# Designing an antibody Fv against a stramenopile BolA-like protein

This site on a BolA-like protein from Stramenopiles poses a mixed chemical problem: its helices and loops set hydrophobic side chains among acidic and basic ones. A binder has to cover nonpolar surface without leaving buried charges unpaired.

Target sequence: MNKLLSDALEADYVMVRDVSGGCGSMYQVLVVSSKFQGVPLVKQHRMVKDALKAEIADMHGLTVRTMTPEKFEAAKAAQGGQ

Starting Fv: VH: EVQLQQSGAELVRPGALVKLSCKASGFTFTDYTTHWVKQRPEQGLELIGWISLFRGKIIYDPKFQDKASITADTSSNTAYLQLSSLTSEDTAVYYCARGKSDDKLYWGQGTTLTVSS VL: DIKMTQSPSSMSASLGESVTITCKASRDIFKFLSWYQQKPWKSPKTLIYYADDLMDGVPSRFSGSGSGQDYSLTISSLESDDTATYYCLQNNKSPHTFGSGTKLELK

Here is the predicted structure of the unmutated complex.
């Protein structure tokens, strides 16, 4: 999943988290990419889901978050440089 | 309204250097990439390269790496294409185009460059 | 670099017919493909972006489709105004690359 998203979106950062207790049926995904610059949020999420089309066919839940690299760096700084 | 206003036609001699301009208006220039595209009838459209002010990055097609220099001036919202050591192969129409990660290109009107002895 | 193979290089068709132009990428481009129309002495015009999203003001008889490596532009109910050269462009990965073009002529 991480490699596919990185290849599809030239992502600077990808986080994939199984939130179904290891069953592989529910995921949270964060994708950071410059391809999201100036793109409406709904379309950003569509780009992620399009890239994952084969992988999500058997999932029960998928939460997608998307950021530009600039927004991601600002969010990291706001968390206090830990 | 998105506009890319390109500089006027150029007639130059072989071996000279020329600098073409592309002035942006109607959008935040620093949030987009500016592409430069060469068109000769036999060759179709060829990407020369692009500049991303958002990422501070300039990318050239390897074919043009020793021919072209892409710069921009954020104070005037103007992108530039400089072509060196001109030959008859450089005779073409040159377009600038604004792009982003969603592959929508907005094109300037083109600048005709003629290299003639 | 990602190579784009566009076909056919030229074609003729009659008014009212449906035509299809194809572009094949040398690798998956994840729907990062756009279609352009260029008439003689004019700059290119965007028709389709993100493989199948129609640009505002473009007639609905133009449609795009595809995924992975294989993409197509379909013009249904061909009109005389559709005489032009058509190009695809991939912008999945730099350097962005054009197809070689398809010249469409009316019979």
């Amino acid at each position: 999943m991480n490699k596919l998203l990185s290849d599809a979106l030239e992502a600077d950062y990808v986080m994939v988290r199984d939130v179904s207790g290891g069953c592989g049926s529910m995921y949270q995904v964060l994708v950071v990419s410059s391809k999201f610059q100036g793109v409406p949020l709904v379309k950003q999420h569509r780009m992620v889901k399009d890239a994952l089309k084969a992988e999500i066919a058997d999932m029960h839940g998928l939460t997608v978050r998307t950021m530009t690299p600039e927004k991601f760096e600002a969010a990291k700084a706001a968390q206090g440089g830990q | 309204e998105v506009q890319l206003q390109q500089s006027g036609a150029e007639l130059v001699r072989p071996g000279a250097l020329v600098k073409l301009s592309c002035k942006a208006s109607g959008f935040t220039f620093t949030d987009y990439t500016t592409h430069w595209v060469k068109q000769r009838p036999e060759q179709g459209l060829e990407l020369i390269g692009w500049i991303s002010l958002f990422r501070g990055k300039i990318i050239y097609d390897p074919k043009f790496q020793d021919k072209a220099s892409i710069t921009a001036d954020t104070s005037s919202n103007t992108a530039y294409l400089q072509l060196s050591s001109l030959t008859s192969e450089d005779t073409a129409v040159y377009y600038c185009a604004r792009g982003k990660s969603d592959d929508k290109l907005y094109w300037g009107q083109g600048t005709t460059l003629t290299v003639s002895s | 670099d990602i190579k784009m193979t566009q076909s056919p290089s030229s074609m003729s068709a009659s008014l009212g017919e449906s035509v299809t132009i194809t572009c094949k990428a040398s690798r998956d481009i994840f729907k990062f493909l756009s279609w352009y129309q260029q008439k003689p002495w004019k700059s290119p015009k965007t028709l389709i972006y993100y493989a199948d999203d129609l640009m505002d003001g473009v007639p609905s008889r133009f449609s795009g489709s595809g995924s992975g490596q294989d993409y197509s532009l379909t013009i249904s109910s061909l009109e005389s105004d559709d005489t032009a050269t058509y190009y695809c462009l991939q912008n999945n990965k730099s350097p962005h690359t054009f197809g070689s073009g398809t010249k469409l002529e009316l019979k």

All structures and outcomes here are computed, not measured. Binder residues are marked HC (heavy chain) or LC (light chain), and unmarked residues are the target's. Numbering is sequential along each chain. The parent is the best design so far.

## Round 1

HC K100P replaces a lysine resting against G38, and LC N92A an asparagine hydrogen-bonded to A8's backbone and, through its own backbone, to K35. This variant is predicted to bind far less tightly than the parent and is dropped. No reliable pose emerges. Alanine cannot make side-chain hydrogen bonds and proline may distort the loop, so either could be responsible.

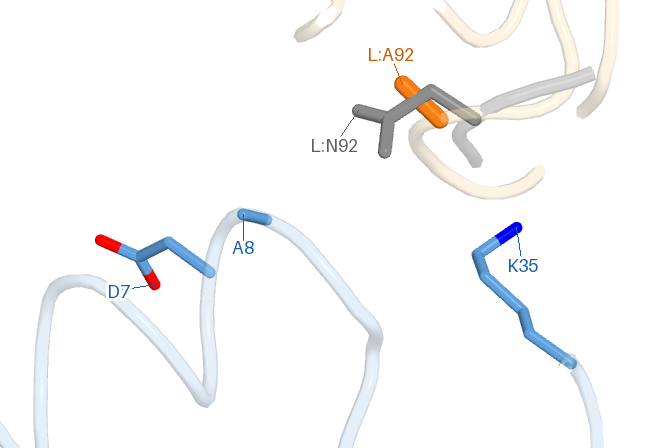
LC N92A beside target D7, A8 and K35, with the old side chain gray, the new one orange and target residues blue. Only one of the repeated predictions is pictured each time, with dashes for its possible hydrogen bonds; only those that persist from model to model count as bonds in the text.

## Round 2

LC Y50R replaces a tyrosine that lies across K43, R46, M47 and D50, hydrogen-bonding to the last. LC D53N alters R46's salt-bridge partner. Predicted affinity comes out far behind the parent's, and the parent stays. The binder's placement is uncertain, but added positive charge and lost negative charge probably suit this basic patch poorly.

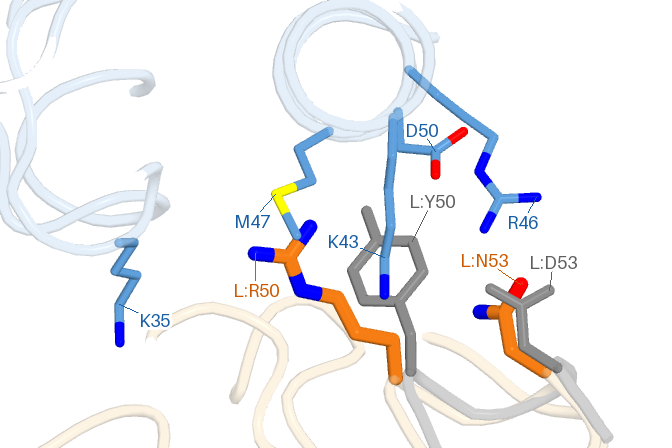
LC Y50R and LC D53N laid onto the parent's pose, near target K43, R46, M47 and D50.

## Round 3

HC F54Y alters a ring touching Q37, and LC F30V one covering L4, D7 and A8. The model reports greatly impaired binding, so neither is kept. There is no dependable structure, though valine may cover too little of the helix.

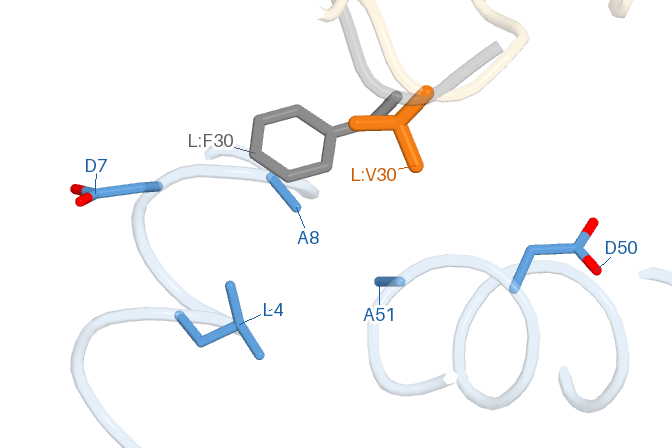
LC F30V near target L4, D7 and A8.

## Round 4

LC D53N revisits the partner of R46, and LC N92K that of A8 and K35. The pair is worth a look because it sharply impairs predicted binding; the parent stands. The pose is unresolved, but losing both a salt bridge and a hydrogen-bonding amide is a plausible cause.

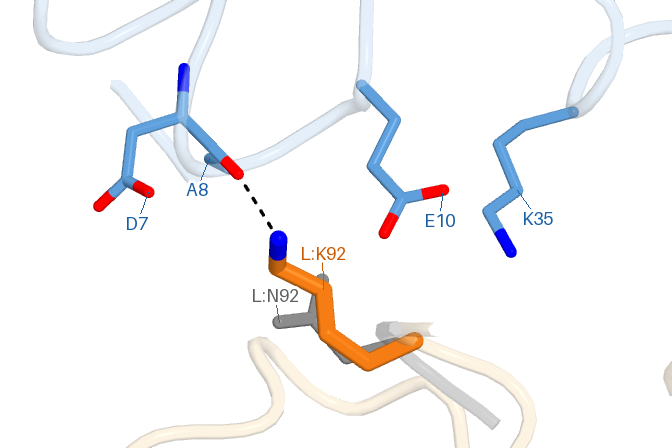
LC N92K near target D7, A8, E10 and K35.

## Round 5

LC F30L changes the ring on L4, D7 and A8, and LC F32Y the ring against L9, K35 and M47. The variant is expected to bind much less tightly and is set aside. It finds no convincing pose. Leucine may fit poorly, or the new hydroxyl may be costly to bury.

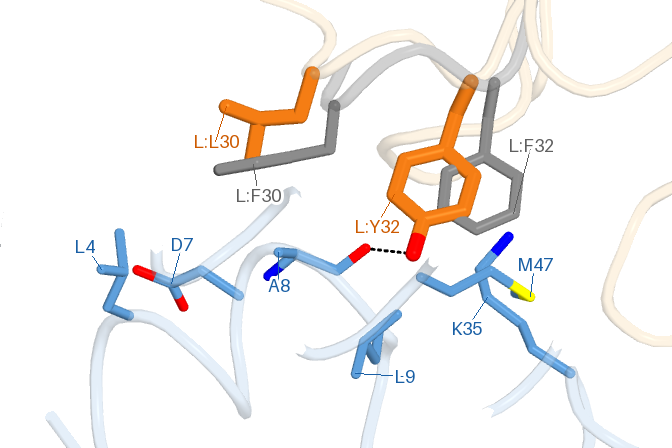
LC F32Y and LC F30L near target L4, A8, L9, K35 and M47.

## Round 6

HC D102N alters an aspartate grazing V39 and K43, while LC Y50N replaces the tyrosine spanning K43, R46, M47 and D50. Computed affinity falls far behind, leaving the parent in place. New contacts cannot be assigned; lost aromatic surface and lost negative charge are both suspects.

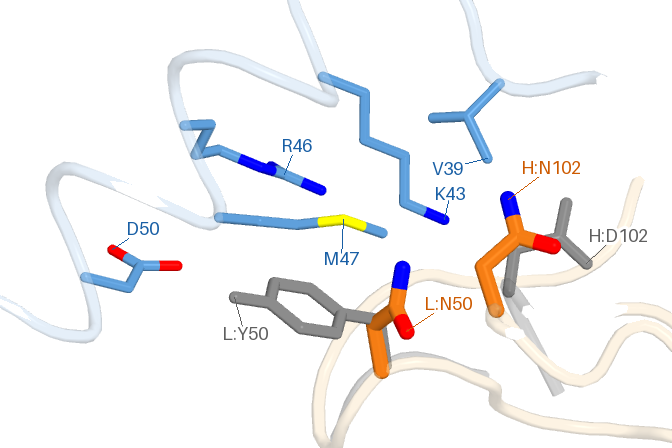
LC Y50N and HC D102N laid onto the parent's pose, near target V39, K43, R46, M47 and D50.

## Round 7

HC S101I replaces a serine that touches K35 and hydrogen-bonds to its backbone. LC F30G replaces the ring over L4, D7 and A8. Modelled binding is severely impaired, and both are discarded. No trustworthy pose results, but isoleucine lacks the hydroxyl and glycine presumably leaves the helix uncovered.

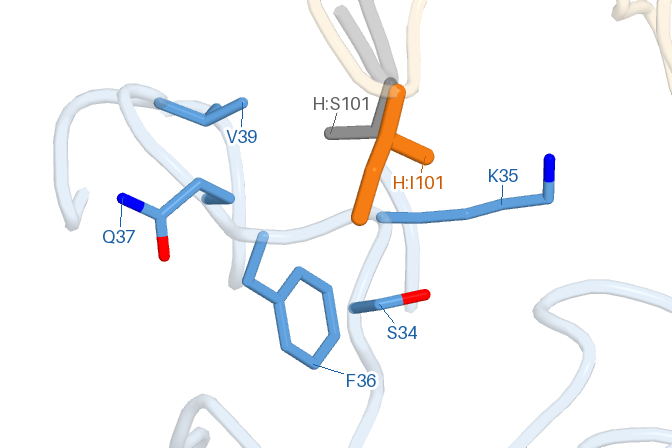
HC S101I laid onto the parent's pose, near target S34, K35 and Q37.

## Round 8

HC S101G and LC F30A change the same serine at K35 and ring over L4, D7 and A8. The pair merits attention because it impairs predicted binding, though less than the previous pair. The parent remains. Placement is again uncertain; the hydroxyl and ring are still absent, but glycine may crowd the site less than isoleucine.

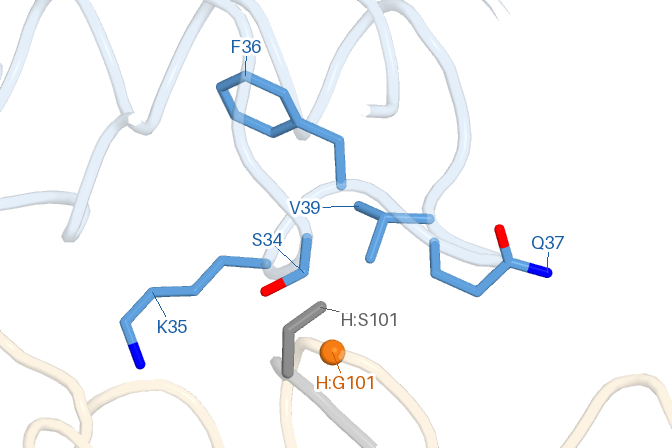
HC S101G near target S34, K35 and Q37.

## Round 9

HC D31M replaces an aspartate brushing Q37, and LC F30Y adds a hydroxyl to the ring on L4, D7 and A8. The variant is predicted to bind about as tightly as the parent, which is retained.

HC M31 hydrogen-bonds to Q37 through its own backbone, and LC Y30 covers L4 and A8. LC K93 gains contact with D7, while LC K31 and LC Y50 lose packing against D50. Keeping an aromatic ring probably explains the tolerance.

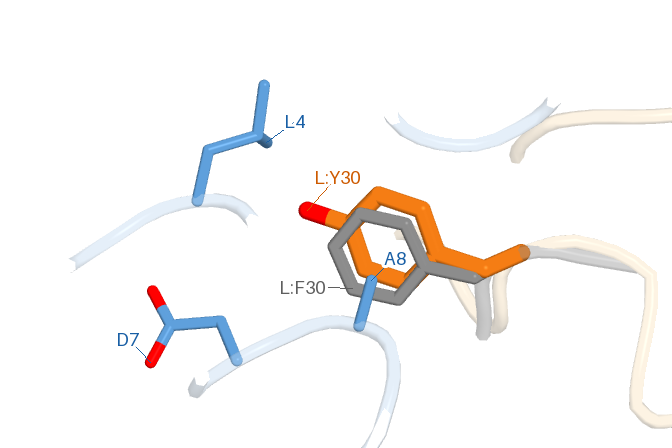
LC F30Y near target L4, D7 and A8.

## Round 10

LC N92Q lengthens the residue bonded to A8 and K35, and LC K93R replaces a lysine just reaching E10. Predicted affinity comes out ahead, and this becomes the parent.

LC Q92 keeps those bonds and adds one to D7's backbone. LC R93 also bonds to that backbone, lies against E10 and forms salt bridges with D7 and E10, while LC R27 now pairs with D7. The longer amide and the guanidinium seem to suit this acidic edge, though their contributions cannot be separated.

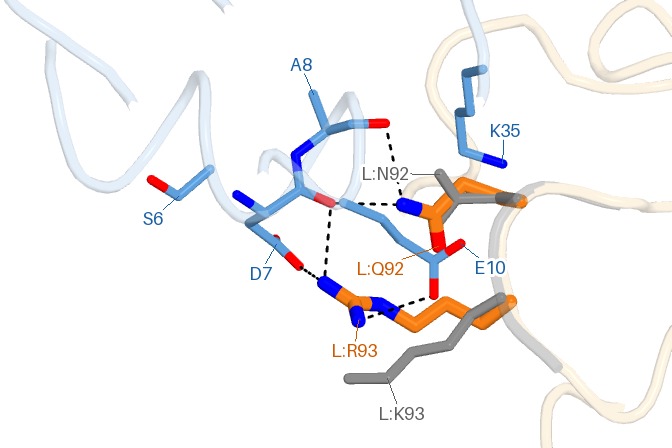
LC N92Q and LC K93R near target D7, A8, E10 and K35.

## Round 11

LC F30L replaces the ring now on L4 and A8, and LC D53W the aspartate now paired with K43 and R46. The model shows impaired binding, so neither advances.

The pose shifts: LC L30 retains only A8, and LC W53 lies on K43, R46 and M47. The heavy chain gains contacts with D12, S34 and P69 but loses packing at G38, and the salt bridges from LC R27 to D7 and LC K31 to D50 disappear. The new contacts apparently cannot repay the lost charge pairs and ring.

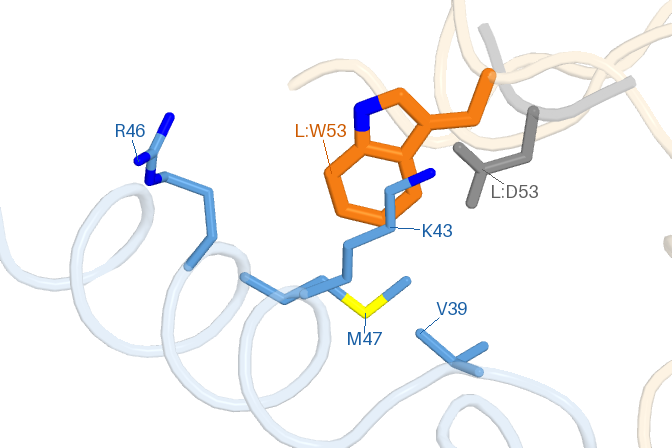
LC D53W near target V39, K43, R46 and M47, with the parent laid onto the new pose.

## Round 12

HC D31L changes the aspartate brushing Q37, and HC T34S a threonine without consistent target contact. The pair is of interest because it improves predicted binding, and both carry forward. HC L31 still only brushes Q37, HC S34 makes no lasting contact, and HC K100 loses its packing on G38. These contacts do not explain the gain.

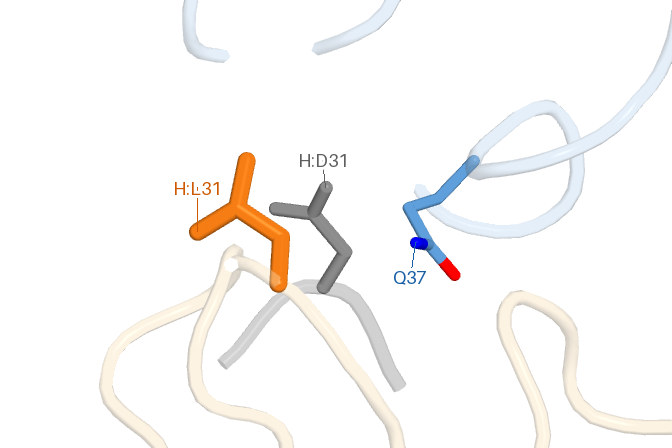
HC D31L near target Q37.

## Round 13

HC F54I replaces the ring against Q37, and LC R27L the arginine paired with D7. The variant is predicted to bind less tightly and is dropped. HC I54 still meets Q37, but LC L27 has no stable partner, and LC R93 loses its bond to D7's backbone and its packing on E10. A loosened network at the acidic edge is a plausible cause.

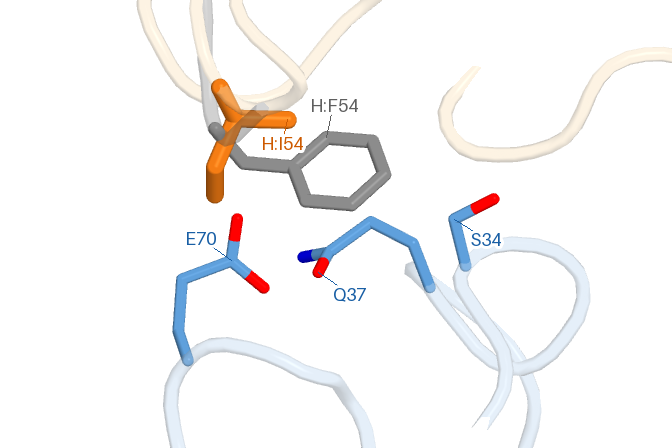
HC F54I near target S34, Q37 and E70.

## Round 14

HC Y32S changes a tyrosine with no regular target contact, and LC N91M a residue whose backbone bonds to K35. Computed affinity comes out ahead, making this the parent. HC S32 stays off the interface and LC M91 keeps the backbone bond, so the contacts leave the improvement unexplained.

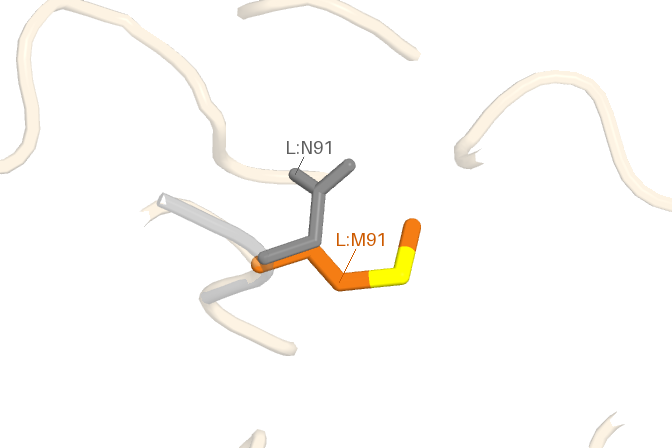
LC N91M, with no target residue close enough to draw.

## Round 15

HC S101D replaces a serine now against G38, and LC Y50L the tyrosine on K43, R46, M47 and D50. The model returns greatly impaired binding, and the parent holds. No clear pose forms. Leucine lacks the flat ring and hydroxyl, and the aspartate may be hard to bury.

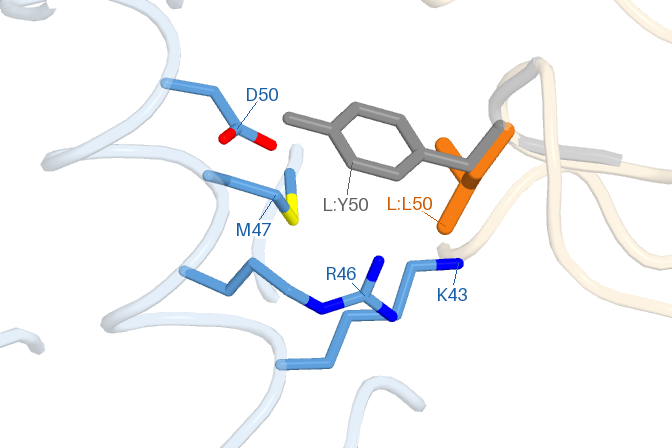
LC Y50L laid onto the parent's pose, near target K43, R46, M47 and D50.

## Round 16

HC R55N replaces an arginine resting on S34, and LC R27Y the one paired with D7. The pair is notable because it strongly impairs predicted binding, and it is not kept. HC N55 only skims Q37 and E70, LC Y27 makes no sustained contact, and LC R93 loses its hold on E10. A weaker charge network again seems to contribute.

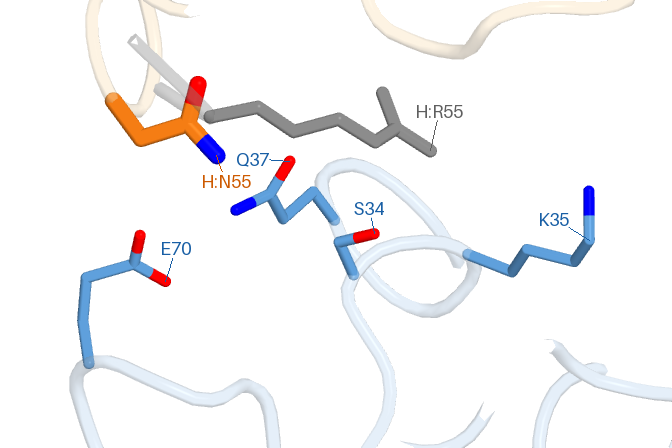
HC R55N near target S34, K35, Q37 and E70.

## What this target wants

The best design is the parent from round 14, carrying HC D31L, HC Y32S, HC T34S, LC N91M, LC N92Q and LC K93R. It has a confidently modelled interface and is predicted to bind far better than the start.

Final Fv: VH: EVQLQQSGAELVRPGALVKLSCKASGFTFTLSTSHWVKQRPEQGLELIGWISLFRGKIIYDPKFQDKASITADTSSNTAYLQLSSLTSEDTAVYYCARGKSDDKLYWGQGTTLTVSS VL: DIKMTQSPSSMSASLGESVTITCKASRDIFKFLSWYQQKPWKSPKTLIYYADDLMDGVPSRFSGSGSGQDYSLTISSLESDDTATYYCLQMQRSPHTFGSGTKLELK

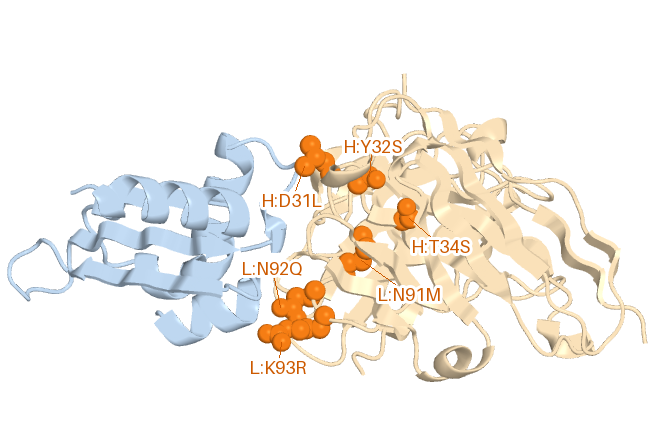
The final complex, target pale blue and binder pale orange, with side chains that differ from the start as orange spheres.

The predictions favor an interface carried by light-chain aromatics: LC F30 over L4, A8 and A51, LC F32 against L9, K35 and M47, and LC Y50 across K43, R46, M47 and D50. Around these they favor complementary charges, with LC R27 and LC R93 at the D7 and E10 edge, LC K31 at D50, and LC D52 and LC D53 at the K43 and R46 patch. The LC Q92 amide reaches the target's backbone, while the backbones of LC M91 and LC Q92 hold K35. HC F54, HC R55 and the small, polar HC S101 cover S34, Q37 and G38.

Because changes come in pairs, single-position lessons are inferences. With that caution, the predictions argue against nonaromatic residues at LC 30 or LC 50, removing the charge at LC 27 or LC 53, giving up the amide at LC 92, and replacing serine at HC 101.